Side-chain swaps in an antibody Fv against a SUI1 domain-containing protein

The target is a SUI1 domain-containing protein from unclassified Elusimicrobiota.

Target sequence: MVDTKDPDGGTHGTPRQPQPVRLAFQRGARGSGVTRLEGLVMHPTHKDLMLGKLKKQLGCGGALKNGTFEFQGDHRDKLGQIMHADGYRVKRIGG

Starting heavy (HC) and light (LC) variable domains, each numbered sequentially: VH: EVQLVESGGGLVQPGGSLRLSCAASGYIYRFQPMHWVRQAPGKGLEWVGYNIEGLGVTNYNEKFKGRFTISSDKSKNTAYLQMNSLRAEDTAVYYCSRELGMYGLEYWGQGTLVTVSS VL: DIQMTQSPSSLSASVGDRVTITCRASQAIGSYLAWYQQKPGKAPKLLIYSASSLETGVPSRFSGSGSGTDFTLTISSLQPEDFATYYCQEYFGLPYTFGQGTKVEIK

Backbone model:
Amino acid sequence: MVDTKDPDGGTHGTPRQPQPVRLAFQRGARGSGVTRLEGLVMHPTHKDLMLGKLKKQLGCGGALKNGTFEFQGDHRDKLGQIMHADGYRVKRIGG
Amino acid sequence: EVQLVESGGGLVQPGGSLRLSCAASGYIYRFQPMHWVRQAPGKGLEWVGYNIEGLGVTNYNEKFKGRFTISSDKSKNTAYLQMNSLRAEDTAVYYCSRELGMYGLEYWGQGTLVTVSS
Amino acid sequence: DIQMTQSPSSLSASVGDRVTITCRASQAIGSYLAWYQQKPGKAPKLLIYSASSLETGVPSRFSGSGSGTDFTLTISSLQPEDFATYYCQEYFGLPYTFGQGTKVEIK
């Protein structure tokens, strides 16, 4: 696969992931909110490990809900970069 | 195209050591595990363990813990299996294999033969 | 640890036969079950994942069924290239474990 800068496309070979992972931000009070990473195809045990790693990298609280990652604050840019660097296609969805 | 190539197999004396390599190409997939699986001649498949390089996680079949060490080198896109205190029963073809989420072990190398014999 | 028991250990069959291989887990594993085909001197090849999903490029004569503890691989009409050893494997929990294998031979 050709390396691209499209946020919805991967930079390397496409992982076995039929749809892009999706990034959303749900705005909250006083400029707060929650970043969601949705649609990642990954074994639940490995998602738990990934949650721990990403909370540390982003410096924030987070949780897994029904296979979707949630992170406190707006981390769409950095989380998008992290996922894209690992070859995942990433799609931002409106708010 | 995803490719996995094992190397480093050969003949070694009991009590000896050997390091196997698994060179990966075709993409970077650091948040998914790279597994080691072995197969003794004429026998079935046996899971050795895995490393998830992007998460800094390694898990072993307890049978091998303390003798085998799984690691990786990001700069070379390569996984390693360090085998110490080798015994005759460690004689096997060793495969590296990649797990893609909920798809099982989808990609396999061709394997490398380790023979532990006097 | 989860134990995976395959049945039978071997079988003889003719081209065109319907072949059924079973795999039993010692505890419930949901649908975290894969089937592999292996020919002599070659690496295993993934056939079925998630108990019943056919891997890309695998002929439709292969099918998988089951959930929980009891699983089946079926080859609806055996072809010459299907003579091989077949393994089930759970990936529900660590350590991942394989069945002992089922050798499918020419009758």

All structures and outcomes here are computed predictions, and none is measured in an assay.

The first trial is HC I52P in CDR-H2, where isoleucine rests against the target's helical H46. The variant ranks far worse, and the starting design remains the current lead. No reliable pose emerges, so we can only infer that proline removes useful packing or distorts the loop.

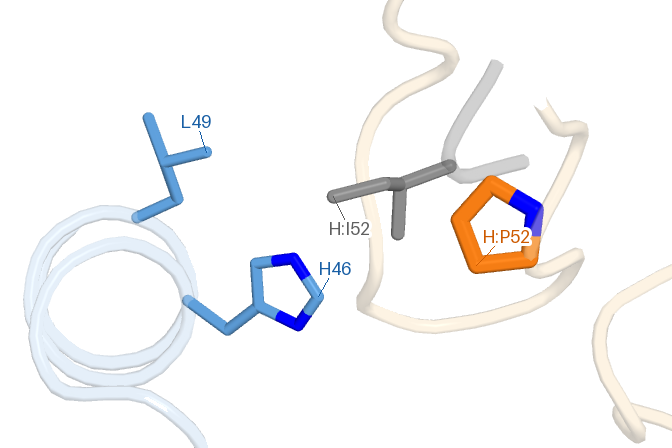
HC I52P near target H46 and L49, with the old side chain gray, the new one orange and target residues blue. The close-ups each come from a single predicted structure, whose polar contacts are dashed; the text goes by what most predictions agree on, which may be fewer bonds.

Next comes HC R30T in CDR-H1. The arginine hydrogen-bonds to target D86 through its backbone alone. Predicted affinity rises, and this variant becomes the current lead. Threonine keeps the backbone bond and adds one from its side chain, suggesting that a short hydroxyl suits this carboxylate better than a long, flexible cation.

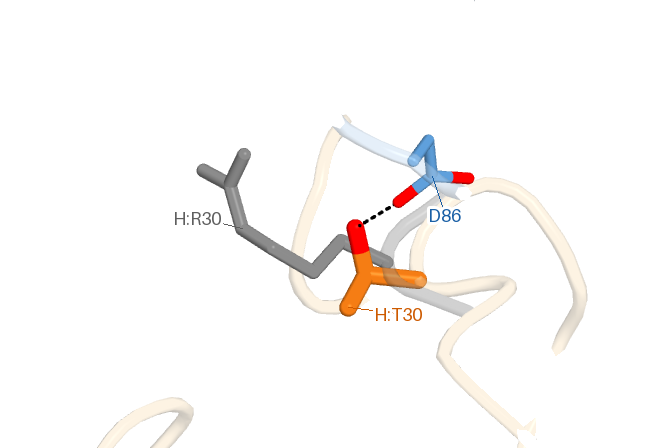
HC R30T beside target D86.

LC Y91S shrinks a CDR-L3 tyrosine whose backbone bonds to target H43. The modelled interface deteriorates. That bond survives, but the pose shifts and HC Y103 loses its packing with target R16. The ring may help support the neighboring loops.

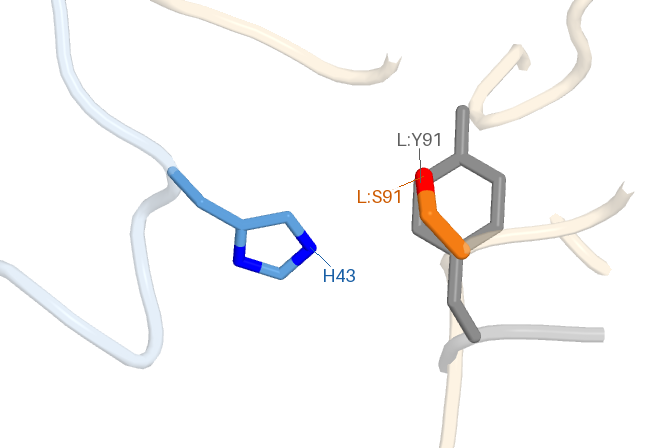
LC Y91S beside target H43.

HC M102E puts a charge in CDR-H3, where methionine lies against target M42, H43 and P44. Predicted affinity is about the same, and the swap is not kept. Glutamate still meets M42 and H43, so the lost contact with P44 seems dispensable.

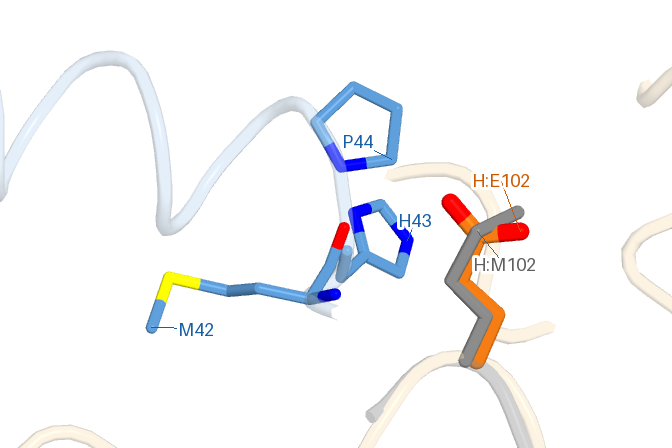
HC M102E with target M42, H43 and P44.

HC Y27H changes a CDR-H1 tyrosine that has no steady contact with the target. The variant ranks better and takes over as the current lead, with HC T30 retained. Histidine settles against target G87, probably because the smaller polar ring fits closer to the backbone there.

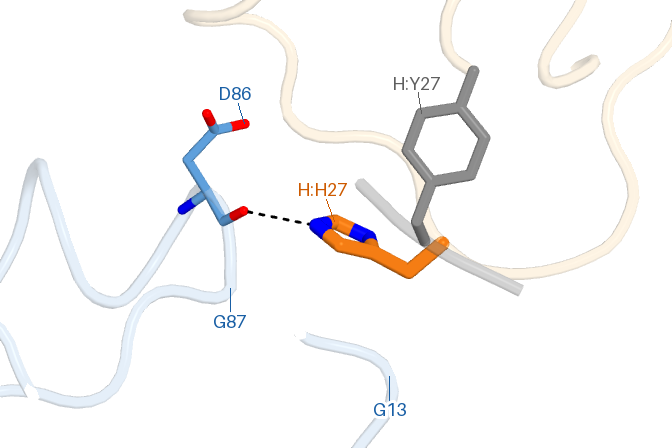
HC Y27H with target G13, D86 and G87.

HC T30G removes the threonine side chain, which bonds to target D86 alongside the residue's backbone. Predicted affinity falls. Only the backbone bond remains at this position. HC Q32 and L100 gain contacts with target P15 and R16, but HC Y29, F31 and Q32 lose theirs with target Y88, D86 and V41, respectively. The hydroxyl likely anchors CDR-H1, and glycine may also loosen it.

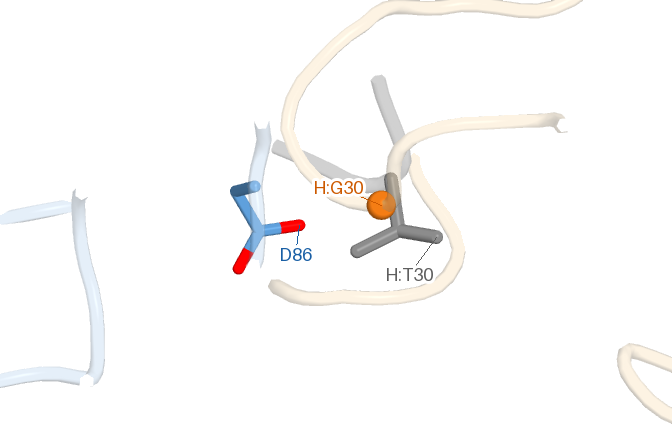
HC T30G beside target D86.

In HC Y103L, the outgoing CDR-H3 tyrosine contacts target R16 and V41. The variant is less likely to bind, by the model. Leucine reaches R16 but not V41, and HC Y50 loses its hydrogen bond to target H46. A broad aromatic ring seems better able to span these target loops.

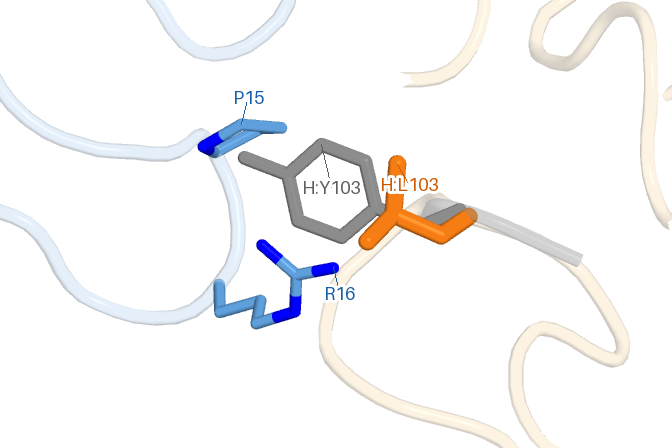
HC Y103L with target P15 and R16, the old binder laid onto the new pose.

HC E99D shortens a CDR-H3 acid that only grazes target H43 and H46. The ranking is essentially unchanged, and glutamate stays. Aspartate makes no steady contact, and HC L55 slips off target L49. The glutamate's faint contacts apparently contribute little.

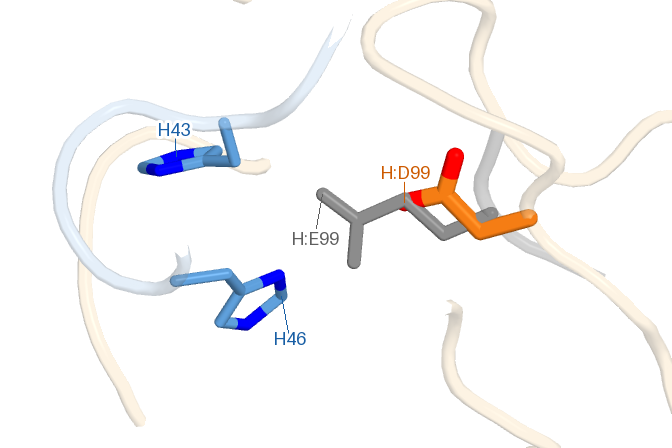
HC E99D with target H43 and H46.

HC G54I adds a branched side chain to CDR-H2, where glycine just brushes target K53. Predicted affinity decreases sharply. Isoleucine is no more engaged with K53, while HC E99 replaces HC Y50 as a hydrogen-bond partner of target H46. The loop may need a backbone shape that glycine adopts easily.

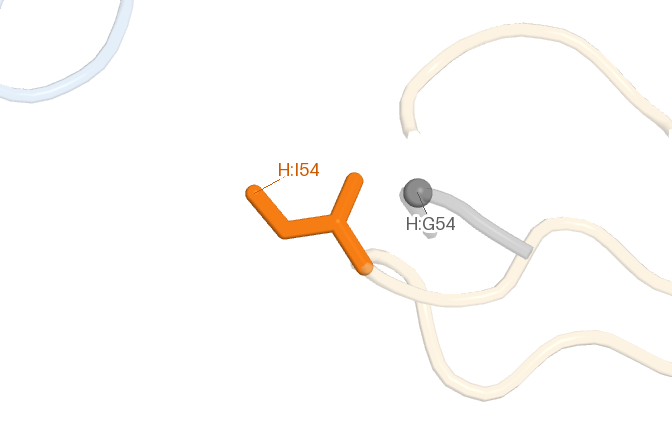
HC G54I, with no target residue close enough to be drawn.

HC V57L lengthens a CDR-H2 side chain that sits against target L49. The variant ranks worse. Leucine reaches both L49 and K53, and HC E99 gains a bond to target H46, but HC L55 loses target L49 and HC Y103 loses target V41. The extra bulk probably displaces its neighbors.

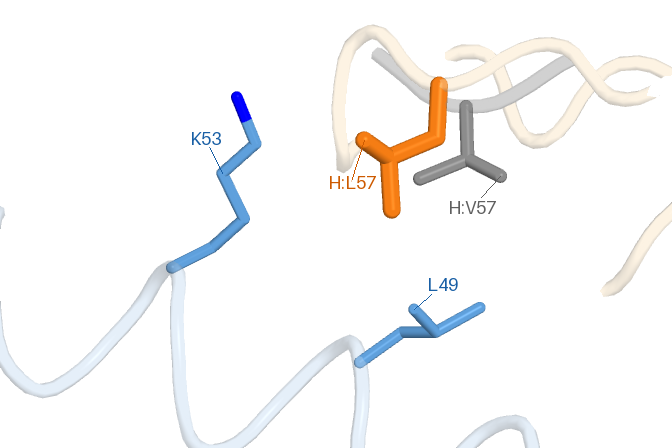
HC V57L with target L49 and K53.

HC G54P returns to the glycine at the edge of target K53. The modelled interface deteriorates greatly. Proline only skims K53, HC E99 gains a bond to target H46, and HC F31 parts from target M83. Proline and isoleucine both restrict the backbone, which supports the inference that this loop needs glycine's freedom.

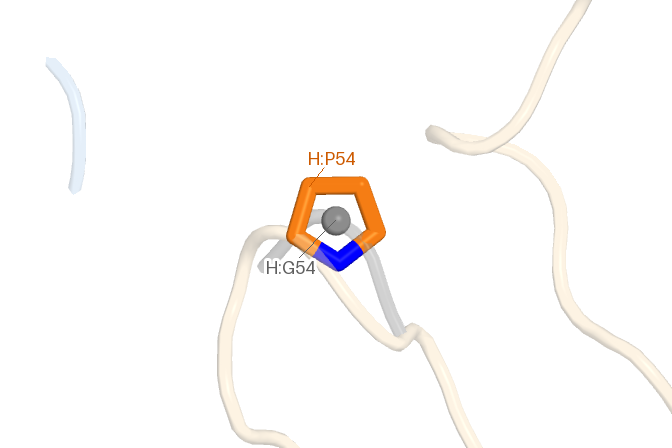
HC G54P, with no target residue near enough to appear.

LC T56Q alters a CDR-L2 threonine in marginal contact with target R16. Predicted affinity holds about level, and the swap is left behind. Glutamine brushes target P15 as well as R16, but the position seems too peripheral to matter.

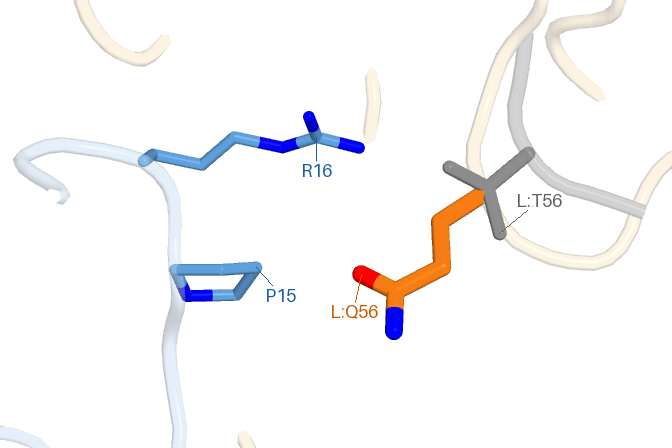
LC T56Q with target P15 and R16.

HC F31W enlarges a CDR-H1 ring that nestles among target M50, I82, M83 and D86, with a backbone bond to D86. Predicted affinity decreases. Tryptophan keeps M50 and D86, reaches K53 and adds a side-chain bond to D86, but gives up I82 and M83. HC Q32 also loses its bond to target Y88. The indole is probably too large for this hydrophobic recess between helices.

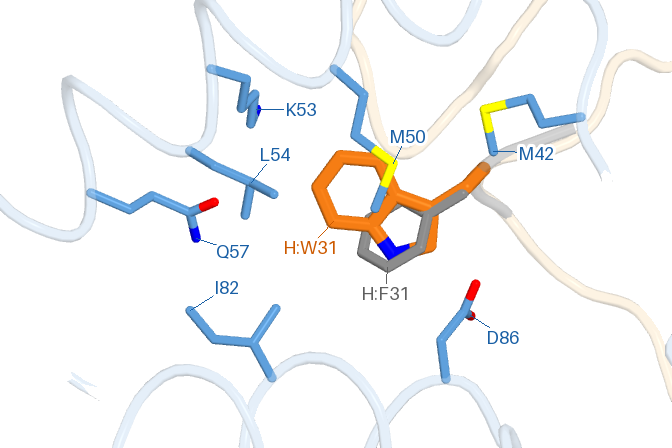
HC F31W among target M42, M50, K53, L54, Q57, I82 and D86.

HC L100E replaces a CDR-H3 leucine lying against target P15 and R16. The modelled interface improves, and the swap joins HC H27 and T30 in the current lead. Glutamate gives up P15 but stays against R16 and forms a salt bridge with it, while HC Q32 gains contact with target M42. Charge pairing is the likely benefit.

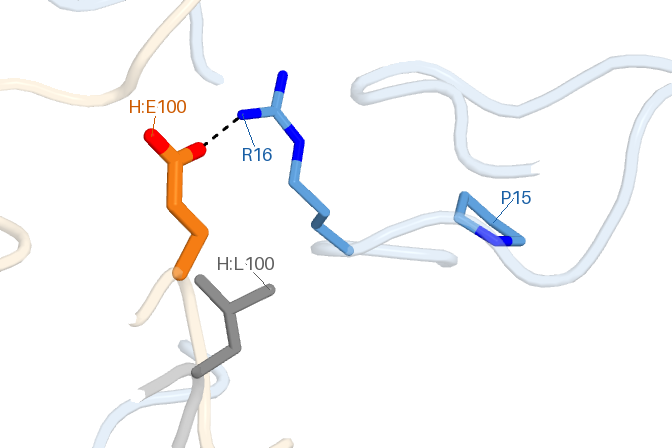
HC L100E with target P15 and R16.

HC I28F puts a ring in CDR-H1, where isoleucine lightly touches target R16 and D86. By the model, binding becomes less likely. Phenylalanine merely grazes D86. HC Y29 and M102 gain contacts with target G87 and H43, but HC H27 and Q32 lose hydrogen bonds to target D86 and Y88, and HC V57 leaves target L49. The ring may push the loop out of place.

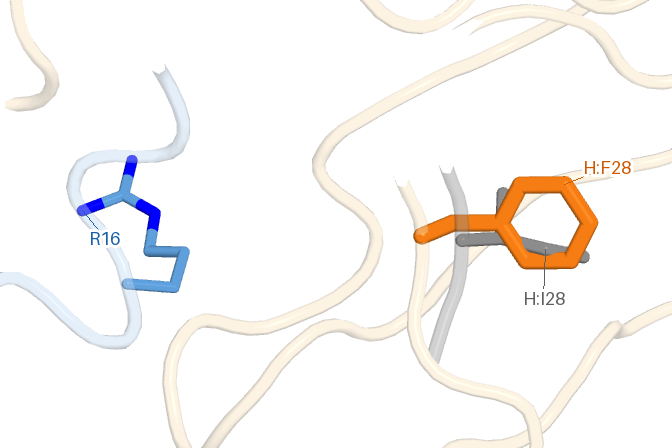
HC I28F near target R16.

LC Y32D places an acid in CDR-L1, where tyrosine covers target H43 and P44. Predicted affinity falls steeply. There is no dependable pose to inspect, but a small carboxylate is plausibly a poor substitute for an aromatic face against those rings.

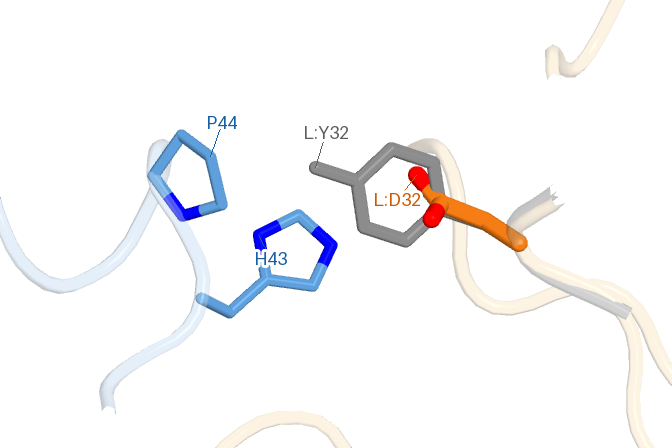
LC Y32D with target H43 and P44, the variant laid onto the earlier design's pose.

HC F31L makes a smaller side chain of the phenylalanine among target M50, I82, M83 and D86. The variant ranks about the same, and phenylalanine is retained. Leucine loses M50 and I82 but keeps M83 and D86, including the backbone bond, and HC Y29 gains contact with D86. The recess appears to accept a smaller hydrophobe more readily than a larger one.

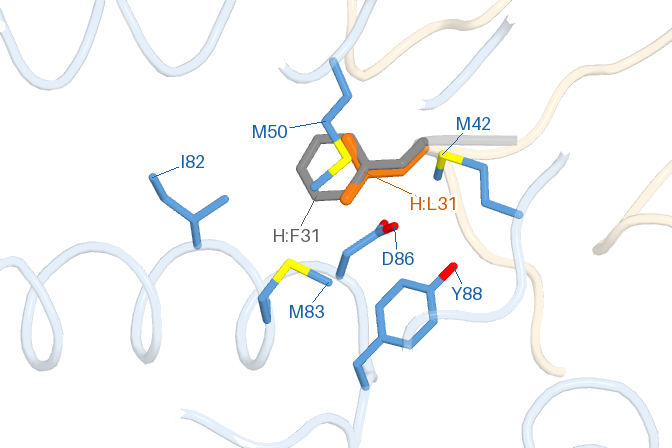
HC F31L among target M42, M50, I82, M83, D86 and Y88.

The best design overall carries HC Y27H, R30T and L100E. It ranks far better than the start, and its interface is predicted with confidence.

Final sequences: VH: EVQLVESGGGLVQPGGSLRLSCAASGHIYTFQPMHWVRQAPGKGLEWVGYNIEGLGVTNYNEKFKGRFTISSDKSKNTAYLQMNSLRAEDTAVYYCSREEGMYGLEYWGQGTLVTVSS VL: DIQMTQSPSSLSASVGDRVTITCRASQAIGSYLAWYQQKPGKAPKLLIYSASSLETGVPSRFSGSGSGTDFTLTISSLQPEDFATYYCQEYFGLPYTFGQGTKVEIK

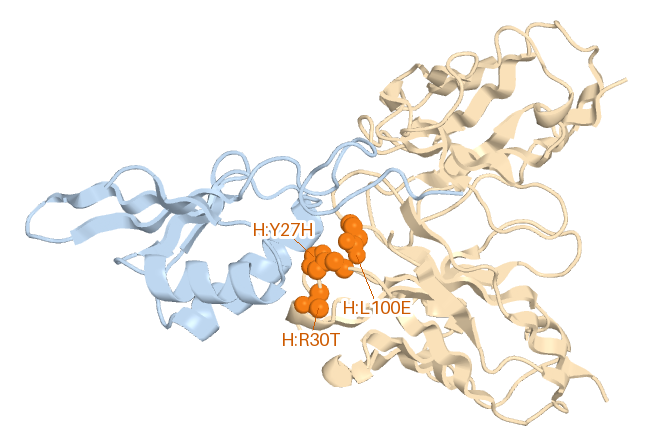
The whole final complex, with the target pale blue, the binder pale orange and side chains that differ from the start as orange spheres.

Against this target, the predictions favor well-placed polar partners for D86 and R16. Target D86 suits a short hydroxyl at HC 30, supported by backbone bonds from HC 30 and 31. Target R16 suits an acid at HC 100 and an aromatic ring at HC 103, which also reaches target V41. In the final model, histidine at HC 27 bonds to both R16 and the D86 backbone, while HC Q32 bonds to target Y88 and the V41 backbone.

Elsewhere the predictions favor hydrophobes of the appropriate size: phenylalanine or leucine at HC 31 near target M83, isoleucine at HC 52 against target H46, valine at HC 57 against target L49, and tyrosine at LC 32 over target H43 and P44. They also favor keeping HC G54 and LC Y91, probably for structural reasons. HC 99, HC 102 and LC 56 tolerate the swaps tried, without gain. The changes to avoid, by the model, are proline at HC 52 or 54, isoleucine at HC 54, glycine at HC 30, extra bulk at HC 28, 31 or 57, and small replacements for the tyrosines at HC 103, LC 32 and LC 91.